The target is a Mut7-C RNase domain-containing protein from Desulfococcus.

Target sequence: MITTICFAVDSSLGKLCKWLRILGFDTILEDDFSASRRTALAKEGRCLLTRITALKNSPHDGRLIFIRANDPFEQLGQVITETGISIADVDLFSRCIRCNRTLSGVDRALVLNRVPDYIAETVDNFHQCAECGRIYWHGSHGNRMRRRVAQLFGLSDDNPSRQRMGDAEPG

Starting minibinder sequence: QLPASEYSYRALIKLMLARMKKLAEKQGDEDFIQAIENFEDELELLDMAGDFEGLNKALRRIAEWFEKKRQ

Computed backbone of the complex, before any changes:
């Protein structure tokens, strides 16, 4: 089992939530950050991420991180640093950014009318969220995303194909 | 950052996608709704990746796709 850390983020952190899901982490976007709800989320083992100032000094046994920056990519950097996430924990593009469910491969023939013709004709690999039905694919922009993520971990992108991220994802 | 003219074109394409999605919802065309939502997700992922060349290419392809559907 490689799943390591799960998150719950307050409603002001929607872009951070999408980033964490892109990195493959189970992340709940939570509207209700009441004390009882936070206790339940902590019992699930979730690291809580918040910009709610009143919660900075929360007496939690679980992890609660007060998010300082406004930029979502800087917010992600703070989370990685404070939680000790390593590149080995990352499973890029494995989760639906809308539903938080793990994605599954889907045959091109099944998506013909649901993606642009150009994409259906030029992209080999499609993934689908079983819950919401959304179709995902990654071309050259996926490589740029991989480079951006590598920079978060201080890795060179001169030889990115040999980094664990690309080789650690079984089919 | 993107130049102001590219922000305007990006905003126009996003508005067109939103309008077409509402029309498709009114007509119950689920395959068309899913196509539009996949475009929206692609644009968001390109923006998050900082892939401005890819973003511009995607915007042009979306515009071409609309021209074909306009009939």
């Amino acid at each position: 089992m490689i799943t390591t850390i799960c998150f719950a983020v307050d409603s002001s952190l929607g872009k951070l939530c999408k980033w964490l899901r892109i990195l493959g982490f189970d992340t709940i976007l939570e509207d209700d950050f009441s004390a009882s709800r936070r206790t339940a989320l902590a019992k699930e083992g979730r690291c809580l991420l918040t910009r709610i100032t009143a919660l900075k000094n929360s007496p939690h046994d679980g992890r609660l991180i007060f998010i300082r920056a406004n930029d979502p990519f800087e917010q992600l950097g703070q989370v990685i640093t404070e939680t000790g996430i390593s590149i080995a924990d990352v499973d890029l593009f494995s989760r639906c950014i809308r539903c938080n469910r793990t994605l599954s491969g889907v045959d091109r023939a099944l998506v013909l009318n649901r993606v642009p013709d150009y994409i259906a004709e030029t992209v080999d690999n499609f993934h689908q969220c079983a819950e919401c039905g959304r179709i995902y694919w990654h071309g050259s922009h996926g490589n740029r995303m991989r480079r951006r993520v590598a920079q978060l971990f201080g890795l060179s992108d001169d030889n990115p194909s040999r980094q664990r991220m690309g080789d650690a994802e079984p089919g | 950052q993107l130049p102001a003219s590219e922000y305007s074109y990006r905003a126009l394409i996003k508005l067109m996608l939103a309008r077409m999605k509402k029309l498709a919802e009114k007509q119950g065309d689920e395959d068309f709704i899913q196509a539009i939502e996949n475009f929206e997700d692609e644009l968001e992922l390109l923006d998050m990746a900082g892939d401005f060349e890819g973003l511009n290419k995607a915007l042009r392809r979306i515009a071409e796709w609309f021209e074909k559907k306009r009939q």

All structures and binding effects here are computed predictions, not measurements.

## Trial 1

Judge the binder with A to T at position 35 and N to S at position 38: does predicted binding drop? No, it climbs.

Both positions lie in the binder's second helix. A35 has no steady contact, whereas T35 hydrogen-bonds to the backbone of target R114, a bond previously made by N38. The smaller S38 still rests against target W137. Elsewhere, binder L45 gains packing with target H141 and M145, and binder D47 forms a salt bridge with target K15. Threonine may be better placed to reach the R114 loop, but neither mutation can be credited alone. The pair enters the baseline, the best design so far.

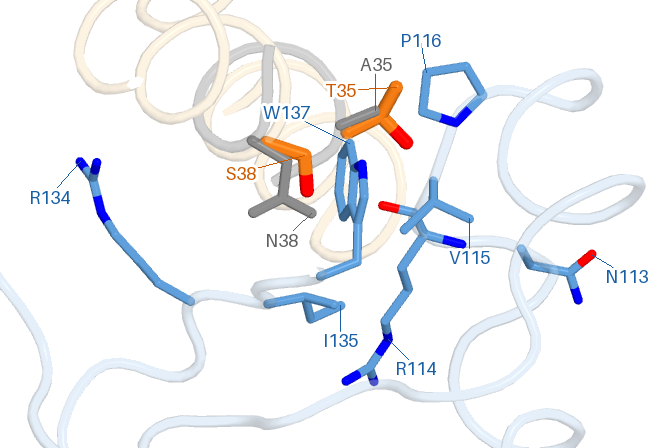
A35T and N38S near target R114, P116 and W137, with old side chains gray, new ones orange and target residues blue. Throughout, dashed lines are the polar contacts of just the one model drawn; the text goes by what most predictions agree on, which may be fewer bonds.

## Trial 2

Do L to S at position 45 and L to T at position 46 give the target a stronger partner than the baseline? No, a far weaker one is predicted.

In the baseline's second helix, L45 nestles among target I22, I97, H141 and M145, while L46 touches H141. The variant cannot be placed on the target with confidence, so its contacts are unknown. Small polar side chains probably fail to cover this largely hydrophobic patch. Both leucines stay.

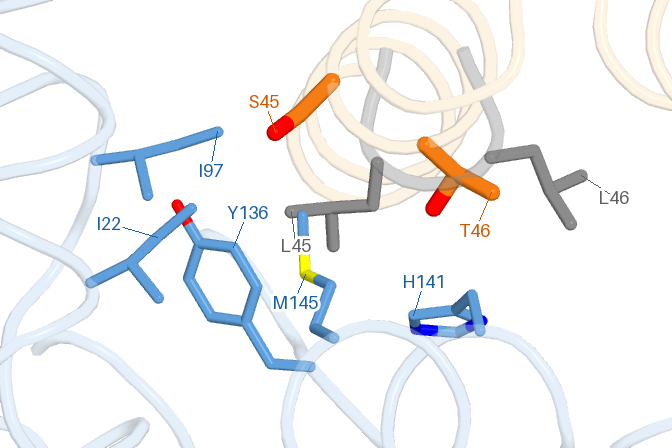
L45S and L46T laid onto the earlier design's pose, near target I22, I97, H141 and M145.

## Trial 3

Suppose the mutation is E to N at position 37: what happens to binding? It is predicted to increase.

E37, in the second helix, lies against target R134 and forms a salt bridge with it. N37 keeps the packing and makes a hydrogen bond instead, while binder F39 gains contact with target Y118. A shorter, neutral side chain may fit better beside this target strand. N37 is carried forward.

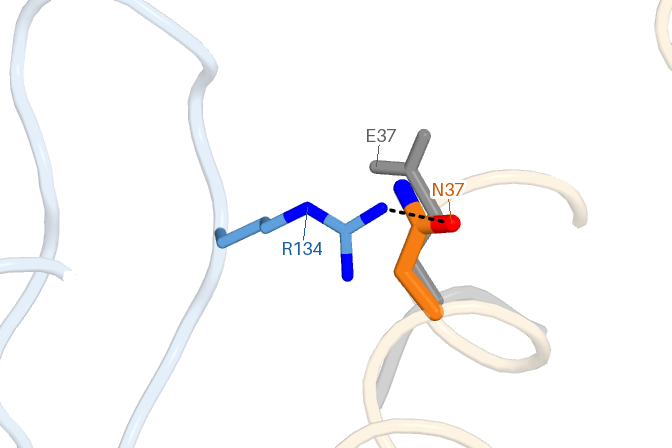
E37N beside target R134.

## Trial 4

Does the variant with E to A at position 42 and G to L at position 50 outperform the baseline? No, its predicted binding is far worse.

A42, in the second helix, touches target W137 as E42 does. G50, in the following loop, only grazes target R144 and R148, whereas L50 presses against R148. Farther away, binder D31 and Q34 lose their packing with target N113 and R114, though other contacts appear. Glycine allows backbone shapes that leucine resists, so the loop may be strained, but this trial cannot separate the mutations. Neither is kept.

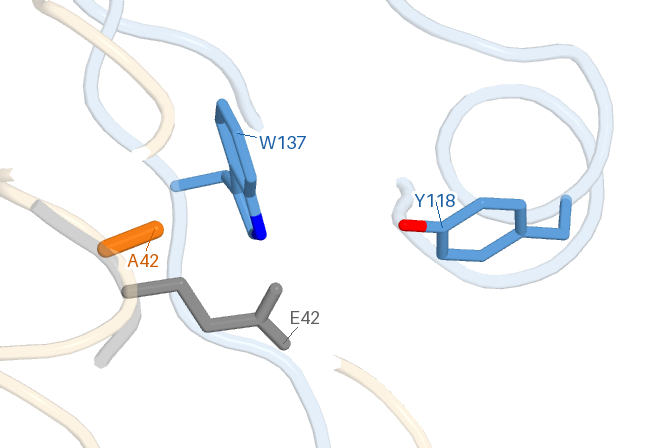
E42A near target Y118 and W137.

## Trial 5

Judge F to V at position 39: does binding fall? No, it is predicted to rise.

F39, in the second helix, touches target P116 and Y118. V39 keeps only P116, and W65 from the binder's third helix now meets Y118. The smaller hydrophobic side chain plausibly makes room for the tryptophan. V39 joins the baseline.

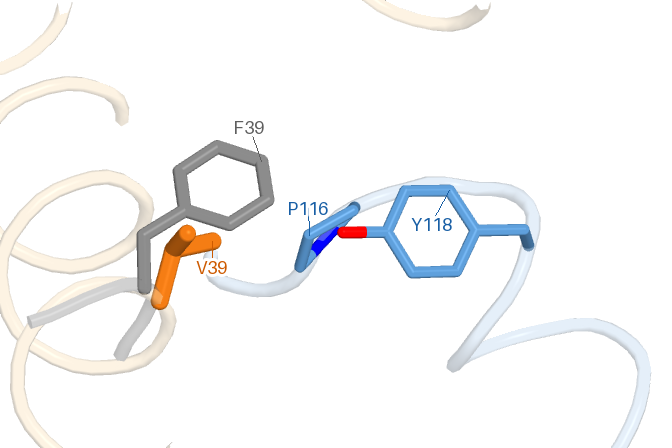
F39V near target P116 and Y118.

## Trial 6

Would D to Y at position 41 make the binder a stronger partner? No, a weaker one, according to the prediction.

D41, in the second helix, forms salt bridges with target R98 and R134 and lies against R134 and Y136. Y41 touches I97 and Y136 but engages neither arginine, and binder L45 loses its contact with I97. The large ring may crowd the leucine while offering R134 no replacement bond. The baseline keeps D41.

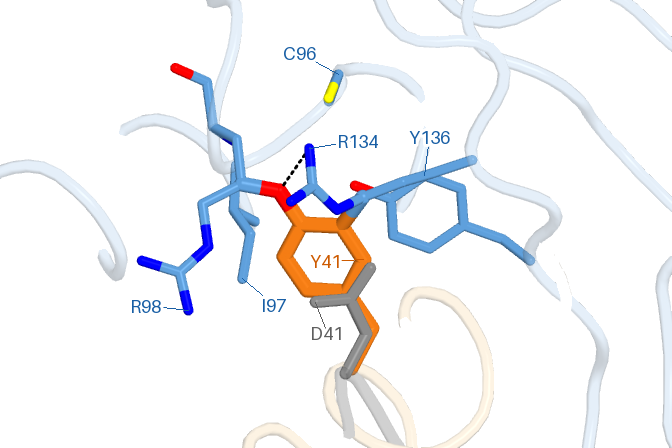
D41Y among target I97, R98, R134 and Y136.

## Trial 7

With R to L at position 61, what happens to binding? The predicted strength stays about the same.

This third-helix position packs against target Y118 with either residue. Arginine's hydrocarbon stem and leucine can both lie against an aromatic ring, so the charge seems unimportant. R61 remains.

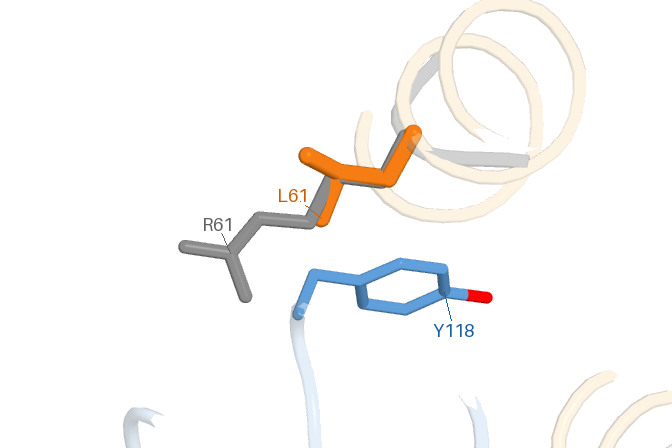
R61L beside target Y118.

## Trial 8

Does combining D to T at position 41 with G to L at position 50 beat the baseline at binding? No, it is predicted to fall far short.

In the baseline, D41 pairs with target R98 and R134, and the backbone of G50 hydrogen-bonds to target R144. The variant has no reliable bound structure from which to read new contacts. Sharing L50 with trial 4 casts suspicion on the loop mutation, though T41 could also contribute. Both are discarded.

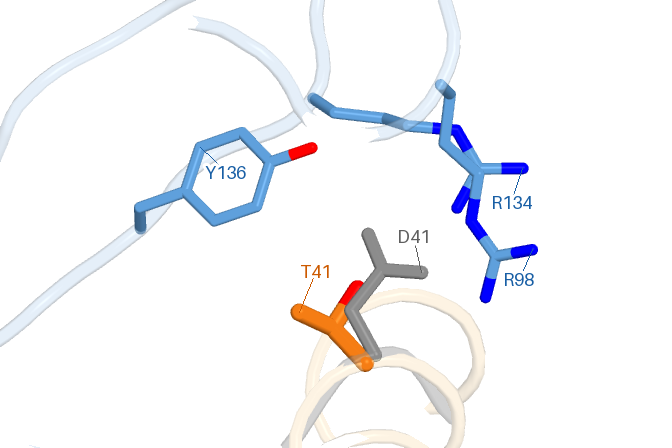
D41T laid onto the earlier design's pose, near target R98, R134 and Y136.

## Trial 9

Consider A to F at position 58 with K to R at position 68: does binding drop? No, it holds roughly steady in the prediction.

Both sit in the third helix. Unlike A58, F58 reaches target Y118 and W137, but binder W65 loses Y118. K68 only brushes target D117, and R68 has no lasting contact. One aromatic contact may simply replace another. The baseline is unchanged.

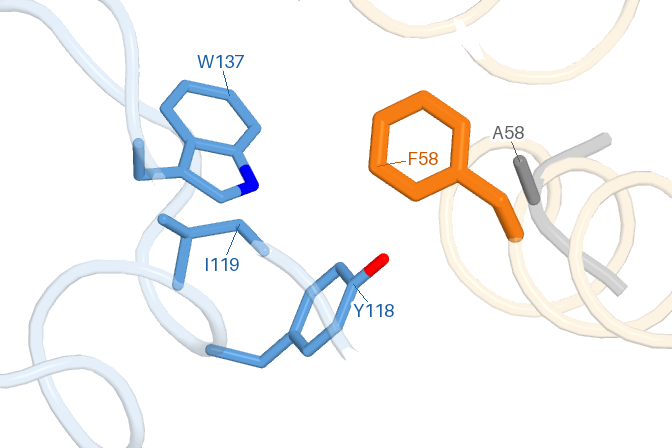
A58F near target Y118, I119 and W137.

## Trial 10

Do D to T at position 41 and E to A at position 42 give the target a stronger partner? Yes, the predicted binding is stronger.

T41 gives up aspartate's salt bridges, but hydrogen-bonds to target R134 and packs against I97 and Y136. A42 stays against target W137. Binder S38 now touches target I135 and bonds to its backbone, while binder L45 gains Y136 and loses M145. Smaller, uncharged side chains may let the helix settle against the target strand.

Both mutations are carried forward, with the credit shared. Each fared badly alongside L50, which strengthens the case against that leucine, although it is never tried alone.

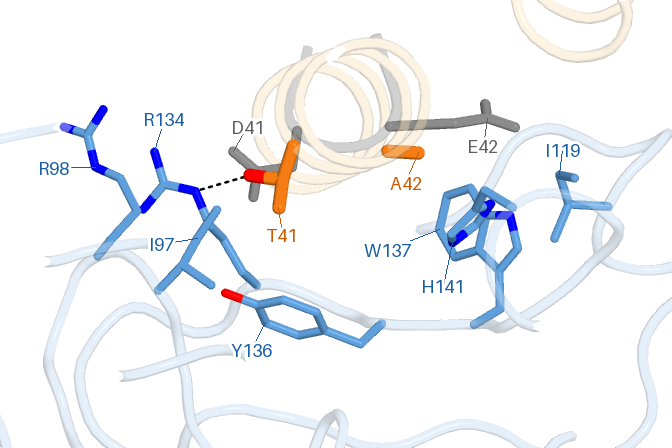
D41T and E42A near target I97, R134, Y136 and W137.

## Trial 11

Suppose R to L at position 61 is introduced into this new baseline: how does binding respond? It is predicted to stay put.

L61 again preserves the contact with target Y118. The salt bridge between binder K68 and target D117 disappears at no evident cost. R61 is retained.

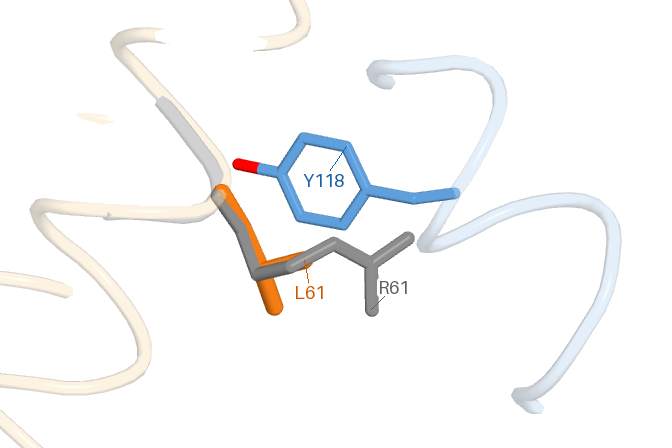
R61L next to target Y118.

## Trial 12

Does S to I at position 8 outperform the baseline? No, the two are predicted to bind alike.

Neither residue at this first-helix position makes steady contact with the target, so the added hydrophobic surface apparently has nothing there to cover. S8 stays.

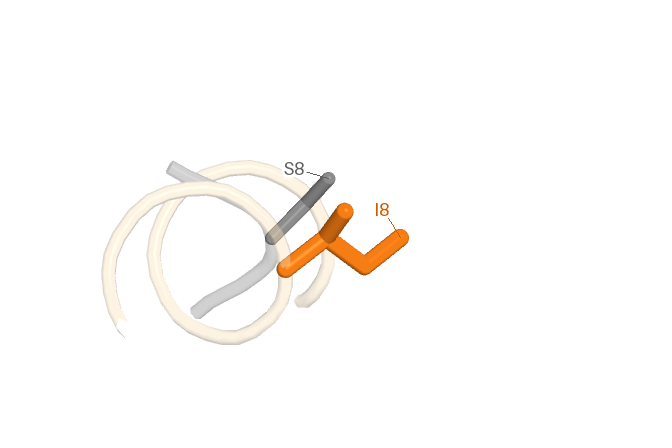
S8I, with no target residue close enough to draw.

## Trial 13

Judge K to A at position 57: does binding weaken? No, the prediction is essentially level.

Neither side chain at this third-helix position engages the target, which probably explains the indifference. Binder L45 loses contact with target H141 without a clear penalty. The baseline keeps K57.

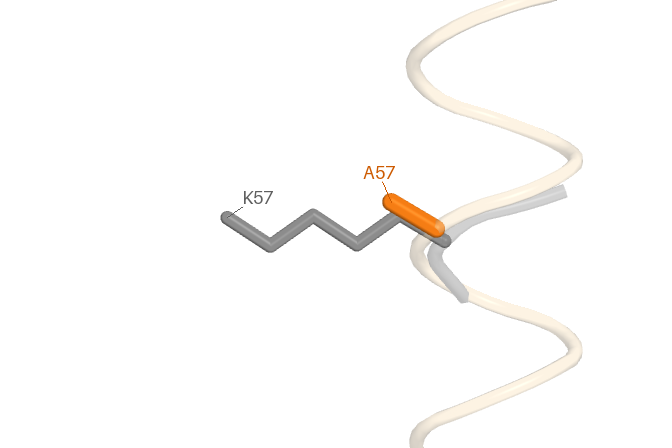
K57A, with no target residue near enough to show.

## Trial 14

Does K to E at position 68 make a stronger partner for the target? No, an equivalent one is predicted.

K68 forms a salt bridge with target D117, while E68 makes no steady contact. The bridge seems to add little, perhaps because water competes for these charges near the end of the third helix. K68 remains.

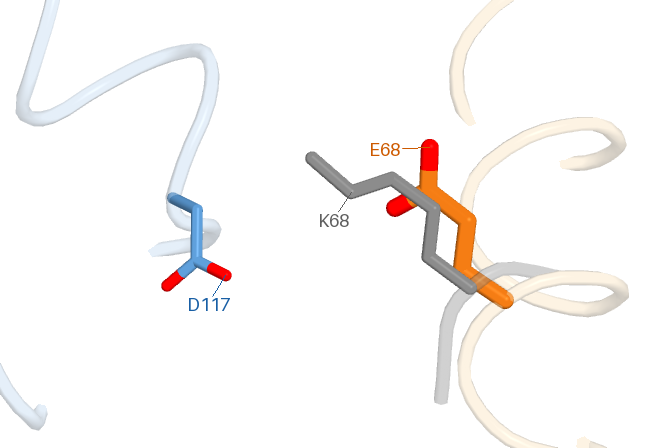
K68E near target D117.

## Trial 15

With E to A at position 64, what happens to binding? The computed strength is about the same.

This third-helix position has no steady target contact before or after. A salt bridge appears between binder D31 and target R114, without evident benefit. The mutation is not kept.

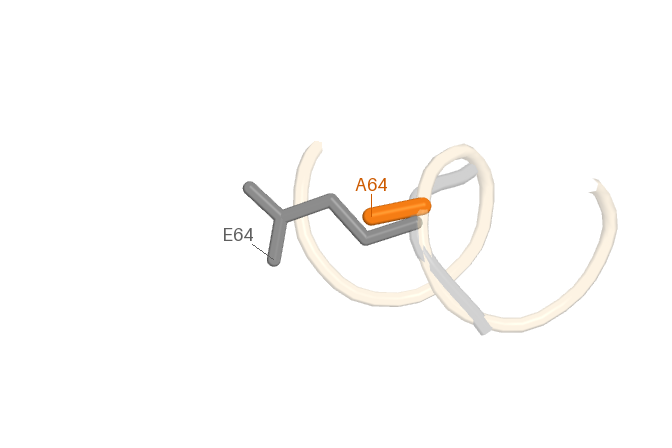
E64A, with no target residue within drawing range.

## What the target wants

The best design comes from trial 10 and carries T35, N37, S38, V39, T41 and A42. Its modelled interface is confident, and it is predicted to bind far better than the start.

Final sequence: QLPASEYSYRALIKLMLARMKKLAEKQGDEDFIQTINSVETALELLDMAGDFEGLNKALRRIAEWFEKKRQ

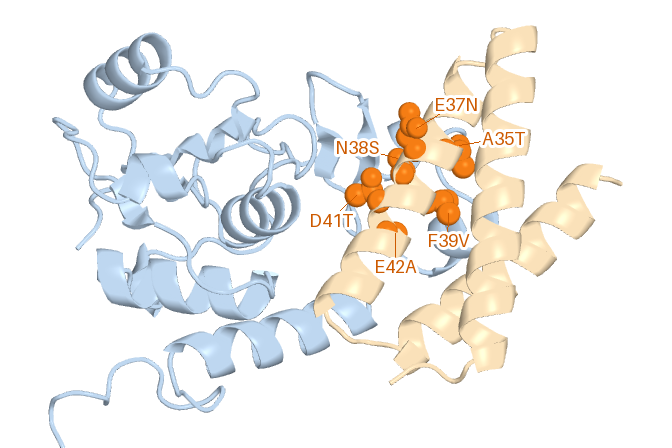
The final complex, with the target pale blue, the binder pale orange and the side chains that differ from the start as orange spheres.

The predictions favor a binder whose second helix carries the interface. They favor keeping hydrophobic L45 and L46 over the target patch of I22, I97 and H141. Nearby, binder M48 covers target K18, W19 and I22, and binder E44 and D51 pair with target K18 and R144, though these three positions are untested.

Along the target's R114 loop and the stretch from R134 to W137, compact, uncharged side chains do best. Binder T35, S38 and T41 supply hydrogen bonds, N37 lies against R134, and V39 and A42 cover P116 and W137. The target's arginines need not all be met with acids. The binder's third helix contributes packing on target Y118 through W65 and either arginine or leucine at position 61, while the mutations tried at 8, 57, 58, 64 and 68 bring no clear gain.

The predictions argue against replacing both leucines with small polar residues, against bulky aromatics at binder positions 39 and 41, and probably against replacing the loop's G50 with leucine.